# Fitting a minibinder to an MpsC domain

How does a small protein grip a surface where oily and charged side chains lie side by side? Covering nonpolar groups is generally favorable, but taking water away from a charge carries a cost. Our target poses this problem: it is the Na+-translocating membrane potential-generating system MpsC domain-containing protein from Bacillales, or possibly one domain of it.

Target sequence: MDIEQFELELLNLINSFLKSVGGKGPKQTEVRLMGDTIVYILRGILTKREKTLIVNTEGRKMVLDARRSFMELVKERRNTEFEQFLGCKIVESYESWSLDDDSAVAVLLLDRAIFKKI

Starting minibinder, 78 residues: MKKFKNPKSPAAQFMTIMIEALEAGNDELFKRAAKVLEVIIDDEEAAKFRKENGVDFDLTPEQSLEEQKELVRKFAFN

Predicted complex (target, then binder):
Amino acid sequence: MDIEQFELELLNLINSFLKSVGGKGPKQTEVRLMGDTIVYILRGILTKREKTLIVNTEGRKMVLDARRSFMELVKERRNTEFEQFLGCKIVESYESWSLDDDSAVAVLLLDRAIFKKI
Amino acid sequence: MKKFKNPKSPAAQFMTIMIEALEAGNDELFKRAAKVLEVIIDDEEAAKFRKENGVDFDLTPEQSLEEQKELVRKFAFN
């Protein structure tokens, strides 16, 4: 019970954060907390501008470069806000984007398990 | 320092980063924030930011770094 409610609140935090820094949140968010690891998957993330750009190879590169820059610029704020909710530290994070699927995935490694591991 | 009507909006936040990067001489930080504004920030959000704050230019991927820096410098410090 508590883990399911925790995941729901974490889902809301992810959406709220992304809307606050990017203006438009994802259309769909899925999140799982697995001991000391958080995985979240976002869908419906590309803006109208990005969708017009990805029609060719140069535009796809521009969008991916911009998405990487975006994450680098907001990463500390993301970690600070998430750590306040989690009660632990994010020690590593990994992000990947799929333009064809209008999606992204993030993996956050924590400094401890919040709930029972295994 | 330039103050924005809605300083917590996404466009204002990234413009603030660009202005701070100009003051610090940090071209890499400026480039990163500019890419976010010109590519990722929603067109409606960017247009609202420009209208609210009297910004008469748009940052575009076709502009060079020095063109973008000059546009922002003139807006922020003149």

All structures and outcomes here come from computation, and none from experiment. Each round is compared with the parent sequence, meaning the best design so far, and all mutations are in the binder.

## Round 1

What happens when P10D and I17F in helix 1 join I40L in helix 2 and D42F in a loop?

Prediction: The variant ranks lower. Neither it nor the starting design docks reliably, so contacts cannot tell us why.

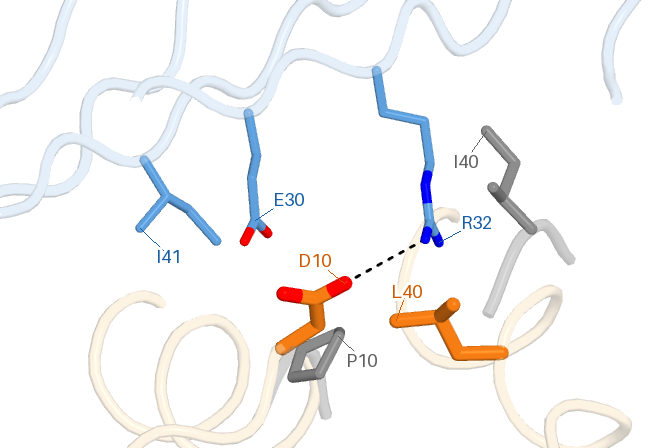
P10D and I40L, with binders overlaid, near target Glu30, Arg32 and Ile41; old side chains are gray, new ones orange and target residues blue. These views use one predicted model apiece and draw its polar contacts as dashes; the text follows the consensus of the predictions, so the two can differ.

## Round 2

Suppose I17K adds a charge to helix 1 and R32E reverses one on helix 2. What follows?

Prediction: This is a poorer predicted binder. Its position on the target is uncertain, leaving the cause open.

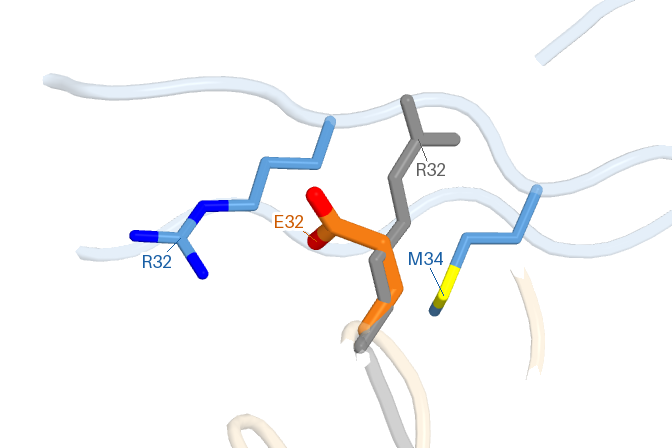
R32E in an overlay, with target Arg32 and Met34.

## Round 3

How about removing a side chain with I17G while K35Y puts a ring on helix 2?

Prediction: The ranking hardly moves. No dependable binding mode emerges, and the parent sequence stays.

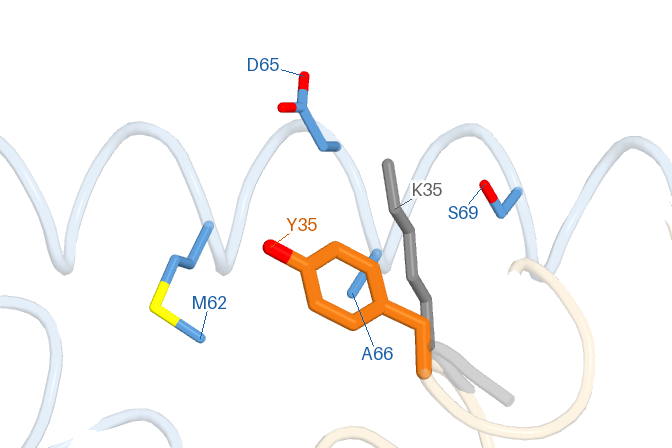
K35Y beside target Met62, Asp65, Ala66 and Ser69.

## Round 4

What if E38Q and I40K make helix 2 more positive?

Prediction: The pair comes out behind. Without a trustworthy complex, we cannot blame any particular repulsion.

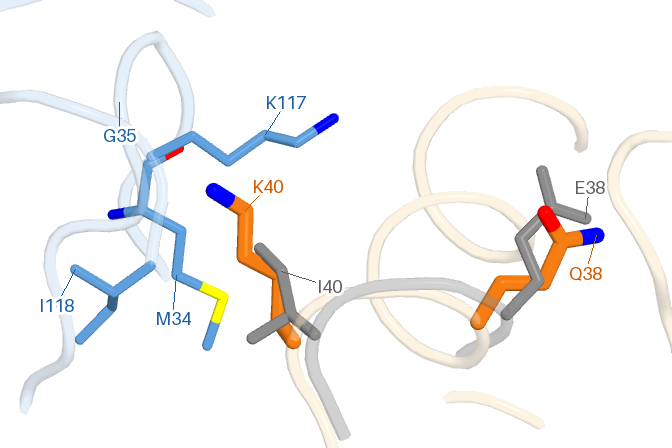
E38Q and I40K overlaid near target Met34, Gly35, Lys117 and Ile118.

## Round 5

Do two modest helix 2 mutations, A33S and I40L, matter?

Prediction: Together they rank lower. One adds a hydroxyl and the other moves a branch, but the docking is too uncertain to interpret either.

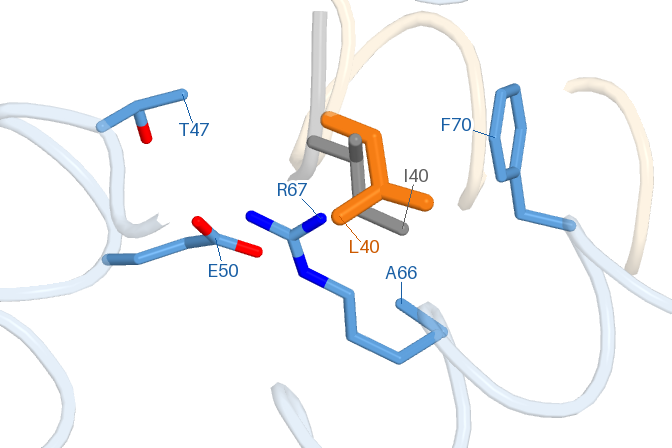
I40L among target Thr47, Glu50, Ala66, Arg67 and Phe70.

## Round 6

Leucine and isoleucine are isomers, so what do you expect from I17L and the loop mutation I41L?

Prediction: A poorer predicted binder results. Shape may matter even at equal size, though we have no reliable contacts to show how.

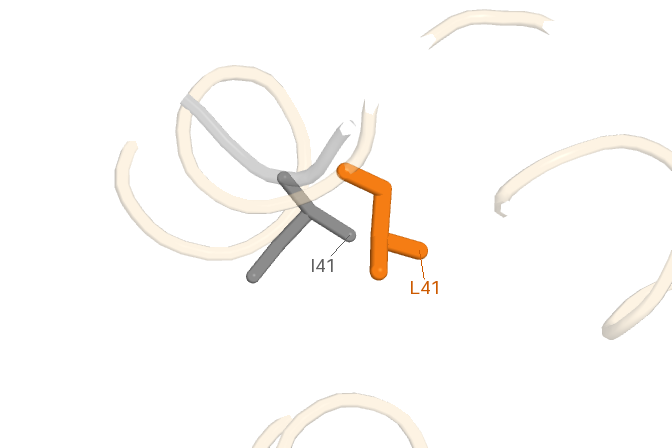
I41L in an overlay, with no target residue close enough to draw.

## Round 7

Where does the design land if P10N replaces a rigid proline and R32Y trades a charge for a ring?

Prediction: It falls behind the parent sequence, again with no settled placement to explain it.

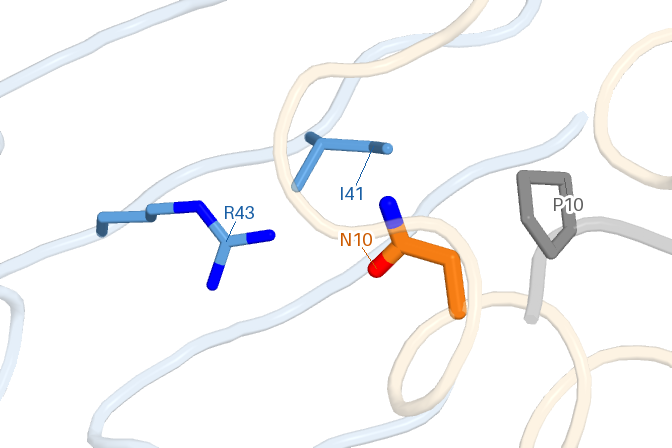
P10N overlaid near target Ile41 and Arg43.

## Round 8

What of V36S and I40Y, which shrink one helix 2 side chain and enlarge another?

Prediction: This variant ranks lower. Its interface is unresolved, and the starting design remains the parent sequence.

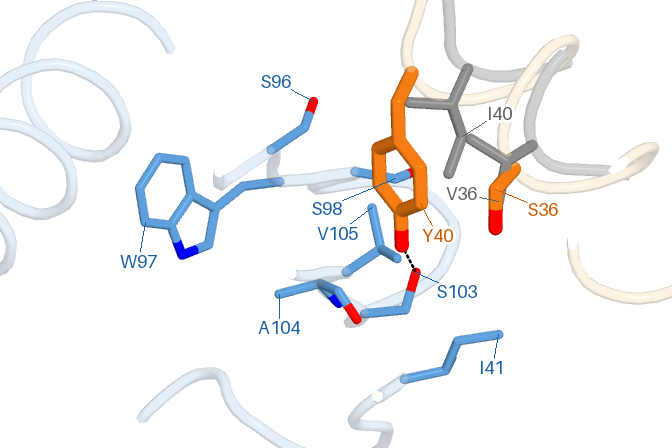
V36S and I40Y overlaid near target Ile41, Trp97 and Val105.

## Round 9

How does helix 2 respond to R32K, which keeps a charge, and K35L, which removes one?

Prediction: The design comes out far ahead. Where the parent sequence has no well-defined placement, this variant has one. Binder Lys32 lies against target Ser69 and Glu72, forming a salt bridge with the latter, while binder Leu35 rests on target Met62, Asp65 and Ala66.

Plausibly, leucine covers a partly nonpolar patch while lysine pairs with an acid alongside it, but we cannot divide the credit. Both mutations carry forward.

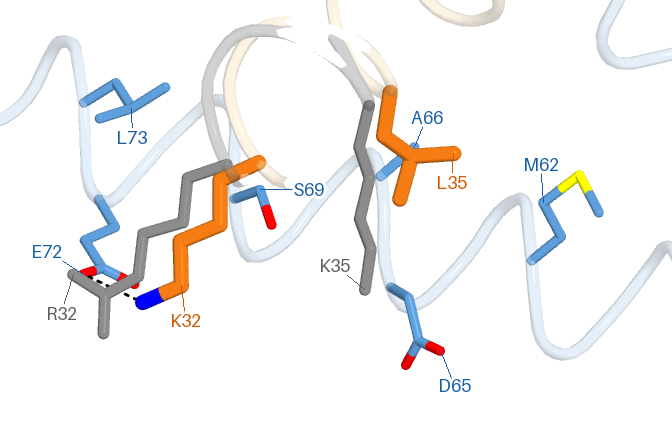
R32K and K35L with target Met62, Asp65, Ala66, Ser69, Glu72 and Leu73.

## Round 10

What changes with V39I in helix 2 and L71Q in helix 4?

Prediction: The two designs are about level. Binder Val39 nestles among target Glu50, Leu53, Met62, Val63 and Ala66, and its backbone hydrogen-bonds to target Thr47. Isoleucine keeps all of this except the Val63 contact. Binder position 71 makes no lasting contact either way. Neither mutation is kept.

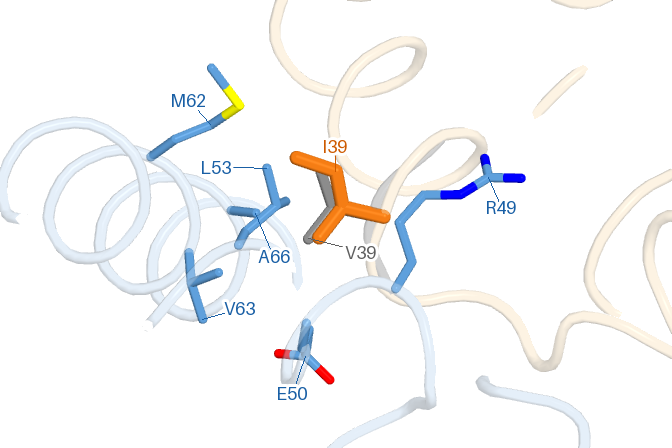
V39I among target Glu50, Leu53, Met62, Val63 and Ala66.

## Round 11

And if V39I comes with the loop mutation L59K instead?

Prediction: The variant ranks far lower, and its docking becomes unreliable. Since V39I is tolerated in round 10, suspicion falls on L59K. Binder Leu59 has no consistent contact with the target, so it may support the binder's own fold in a way lysine cannot.

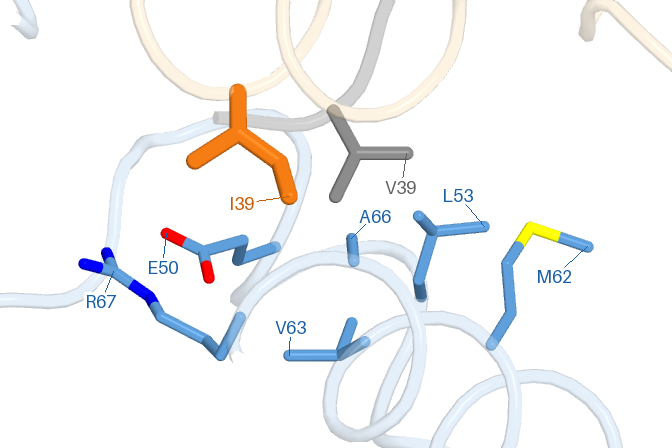
V39I overlaid near target Glu50, Leu53, Met62 and Val63.

## Round 12

How do L35K, E38I and I40F in helix 2 fare alongside D58L in a loop?

Prediction: They make a better predicted binder. Binder Lys35 gives up leucine's contacts with target Met62 and Ala66 but forms a salt bridge to Asp65. Binder Phe40 still meets target Arg67 and Phe70, and exchanges Glu50 and Ala66 for Gly22, whose lack of a side chain may let a ring approach.

Binder Ile38 retains the backbone hydrogen bond to target Arg49, whereas D58L removes a salt bridge to that arginine. Elsewhere, binder Gln13 gains a hydrogen bond to the backbone of target Ser20, and binder Val39 loses its bond to target Thr47. No single cause stands out, and all four mutations enter the parent sequence.

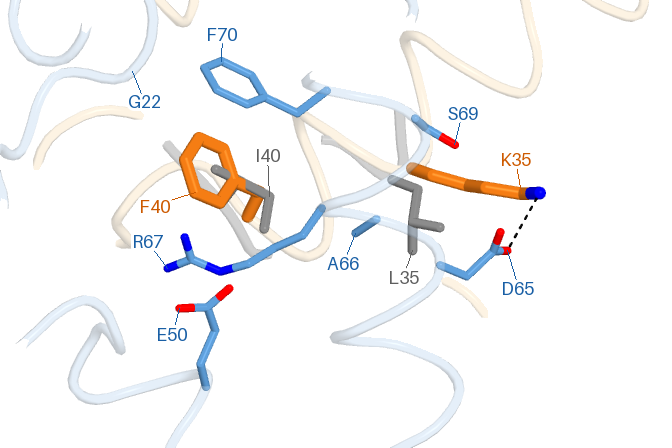
I40F and L35K with target Gly22, Asp65, Arg67 and Phe70.

## Round 13

What would you expect from P10E in helix 1 with L29H, K32R and F40Y in helix 2?

Prediction: This set comes out far behind, and the binder shifts on the target. Binder Pro10 touches target Val21 and Gly22, but glutamate reaches only Gly22. Binder Arg32 lacks lysine's salt bridge to target Glu72, and binder Tyr40 leaves target Gly22 for Thr47.

Although binder His29 meets target Leu73 more fully than leucine does, binder Gln13 loses its hydrogen bond to target Arg77. The lost polar links may contribute, but no mutation is tested alone.

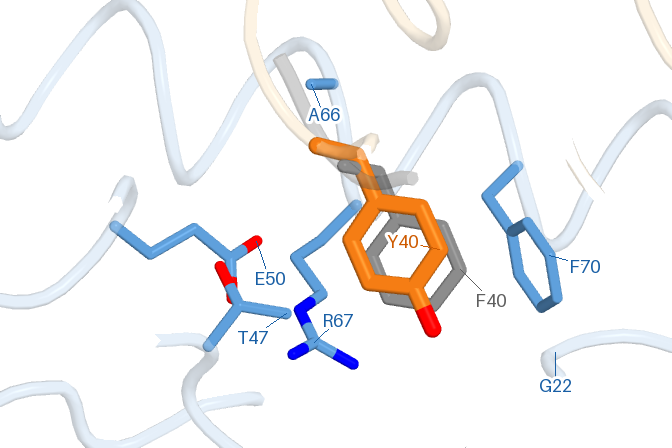
F40Y near target Gly22, Thr47, Arg67 and Phe70.

## Round 14

What happens when K35L restores leucine and D42P puts proline in the loop after helix 2?

Prediction: The design ranks higher. Binder Leu35 forfeits the salt bridge to target Asp65 but lies against both Asp65 and Ala66. Binder Asp42 only grazes target Thr47, whereas Pro42 settles on target Gly23, and binder Ile41 now reaches target Gly22. The bond from binder Gln13 to target Ser20 disappears.

Proline may stiffen the loop against these glycines. Opposite swaps at position 35 have each accompanied a gain, so leucine's own share is unclear. Both mutations are kept.

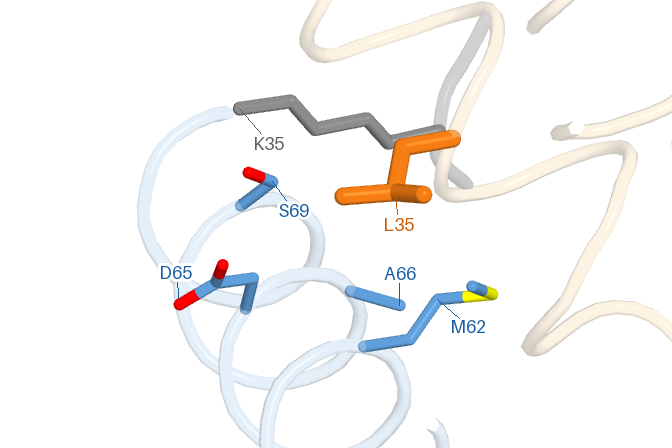
K35L beside target Met62, Asp65, Ala66 and Ser69.

## Round 15

What follows if F40I removes the ring while E67Q neutralizes a charge on helix 4?

Prediction: It is roughly a tie. Binder Ile40 still contacts target Arg67 and Phe70, with Ala66 replacing Gly22, and binder position 67 has no steady partner in either form. An aromatic ring therefore seems optional at position 40. The parent sequence is unchanged.

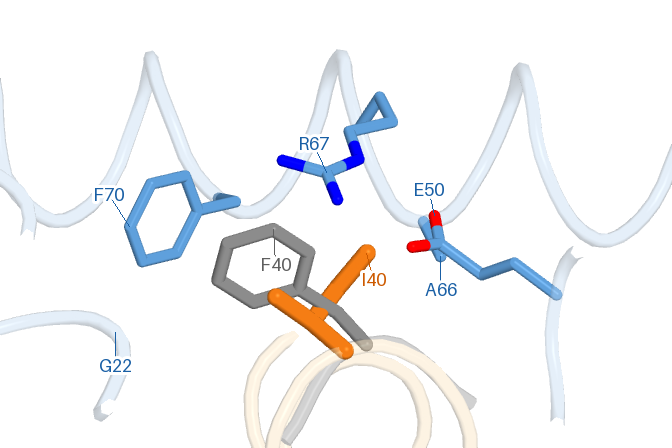
F40I with target Gly22, Ala66, Arg67 and Phe70.

## Round 16

How does helix 2 do with the large nonpolar side chains of K32F, A33M, L35F and V36M?

Prediction: It yields a far poorer predicted binder. Binder Phe32 cannot form the salt bridge to target Glu72 and lies on Ala66, Ser69 and Phe70. Binder Phe35 leaves target Asp65 for Leu53 and Met62, binder Met36 trades target Ser69 for Ala66, and position 33 still only brushes target Leu73.

Binder Val39 gains contacts with target Thr47 and Glu50 but loses Met62 and Val63. Crowding and the missing charge pair are both plausible causes.

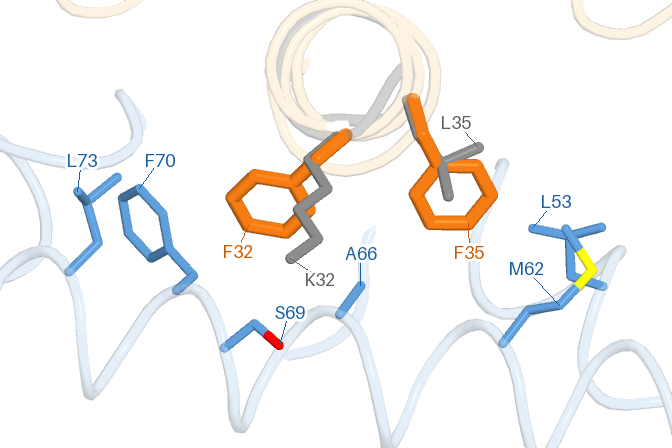
K32F and L35F overlaid near target Leu53, Met62, Ala66, Ser69 and Phe70.

## What does this target want from a binder?

The best design comes from round 14. It carries R32K, K35L, E38I, I40F, D42P and D58L, ranks far above the start, and has a confidently predicted interface.

Final sequence: MKKFKNPKSPAAQFMTIMIEALEAGNDELFKKAALVLIVFIPDEEAAKFRKENGVDFLLTPEQSLEEQKELVRKFAFN

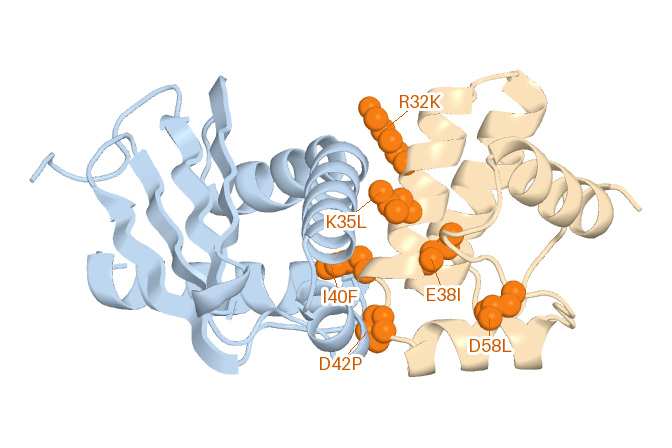
The whole final complex, with the target pale blue, the binder pale orange and side chains that differ from the start as orange spheres.

The predictions favor a mostly nonpolar face on binder helix 2. Leu35 covers target Asp65 and Ala66, Val36 meets target Ser69 and Phe70, and Val39 fits among target Leu53, Met62, Val63 and Ala66. Binder position 40 accepts phenylalanine or isoleucine against target Arg67 and Phe70. Around this face, binder Phe14 touches target Phe70 and Leu73, while binder Pro10, Ile41 and Pro42 line the target stretch from Val21 to Gly23.

The favored polar links join binder Lys32 to target Glu72, binder Gln13 to target Arg77, and the backbone of binder Ile38 to target Arg49. The predictions disfavor loading helix 2 with bulky side chains, giving up the Lys32 salt bridge, and placing lysine at binder position 59, though each warning rests on mutations made in combination.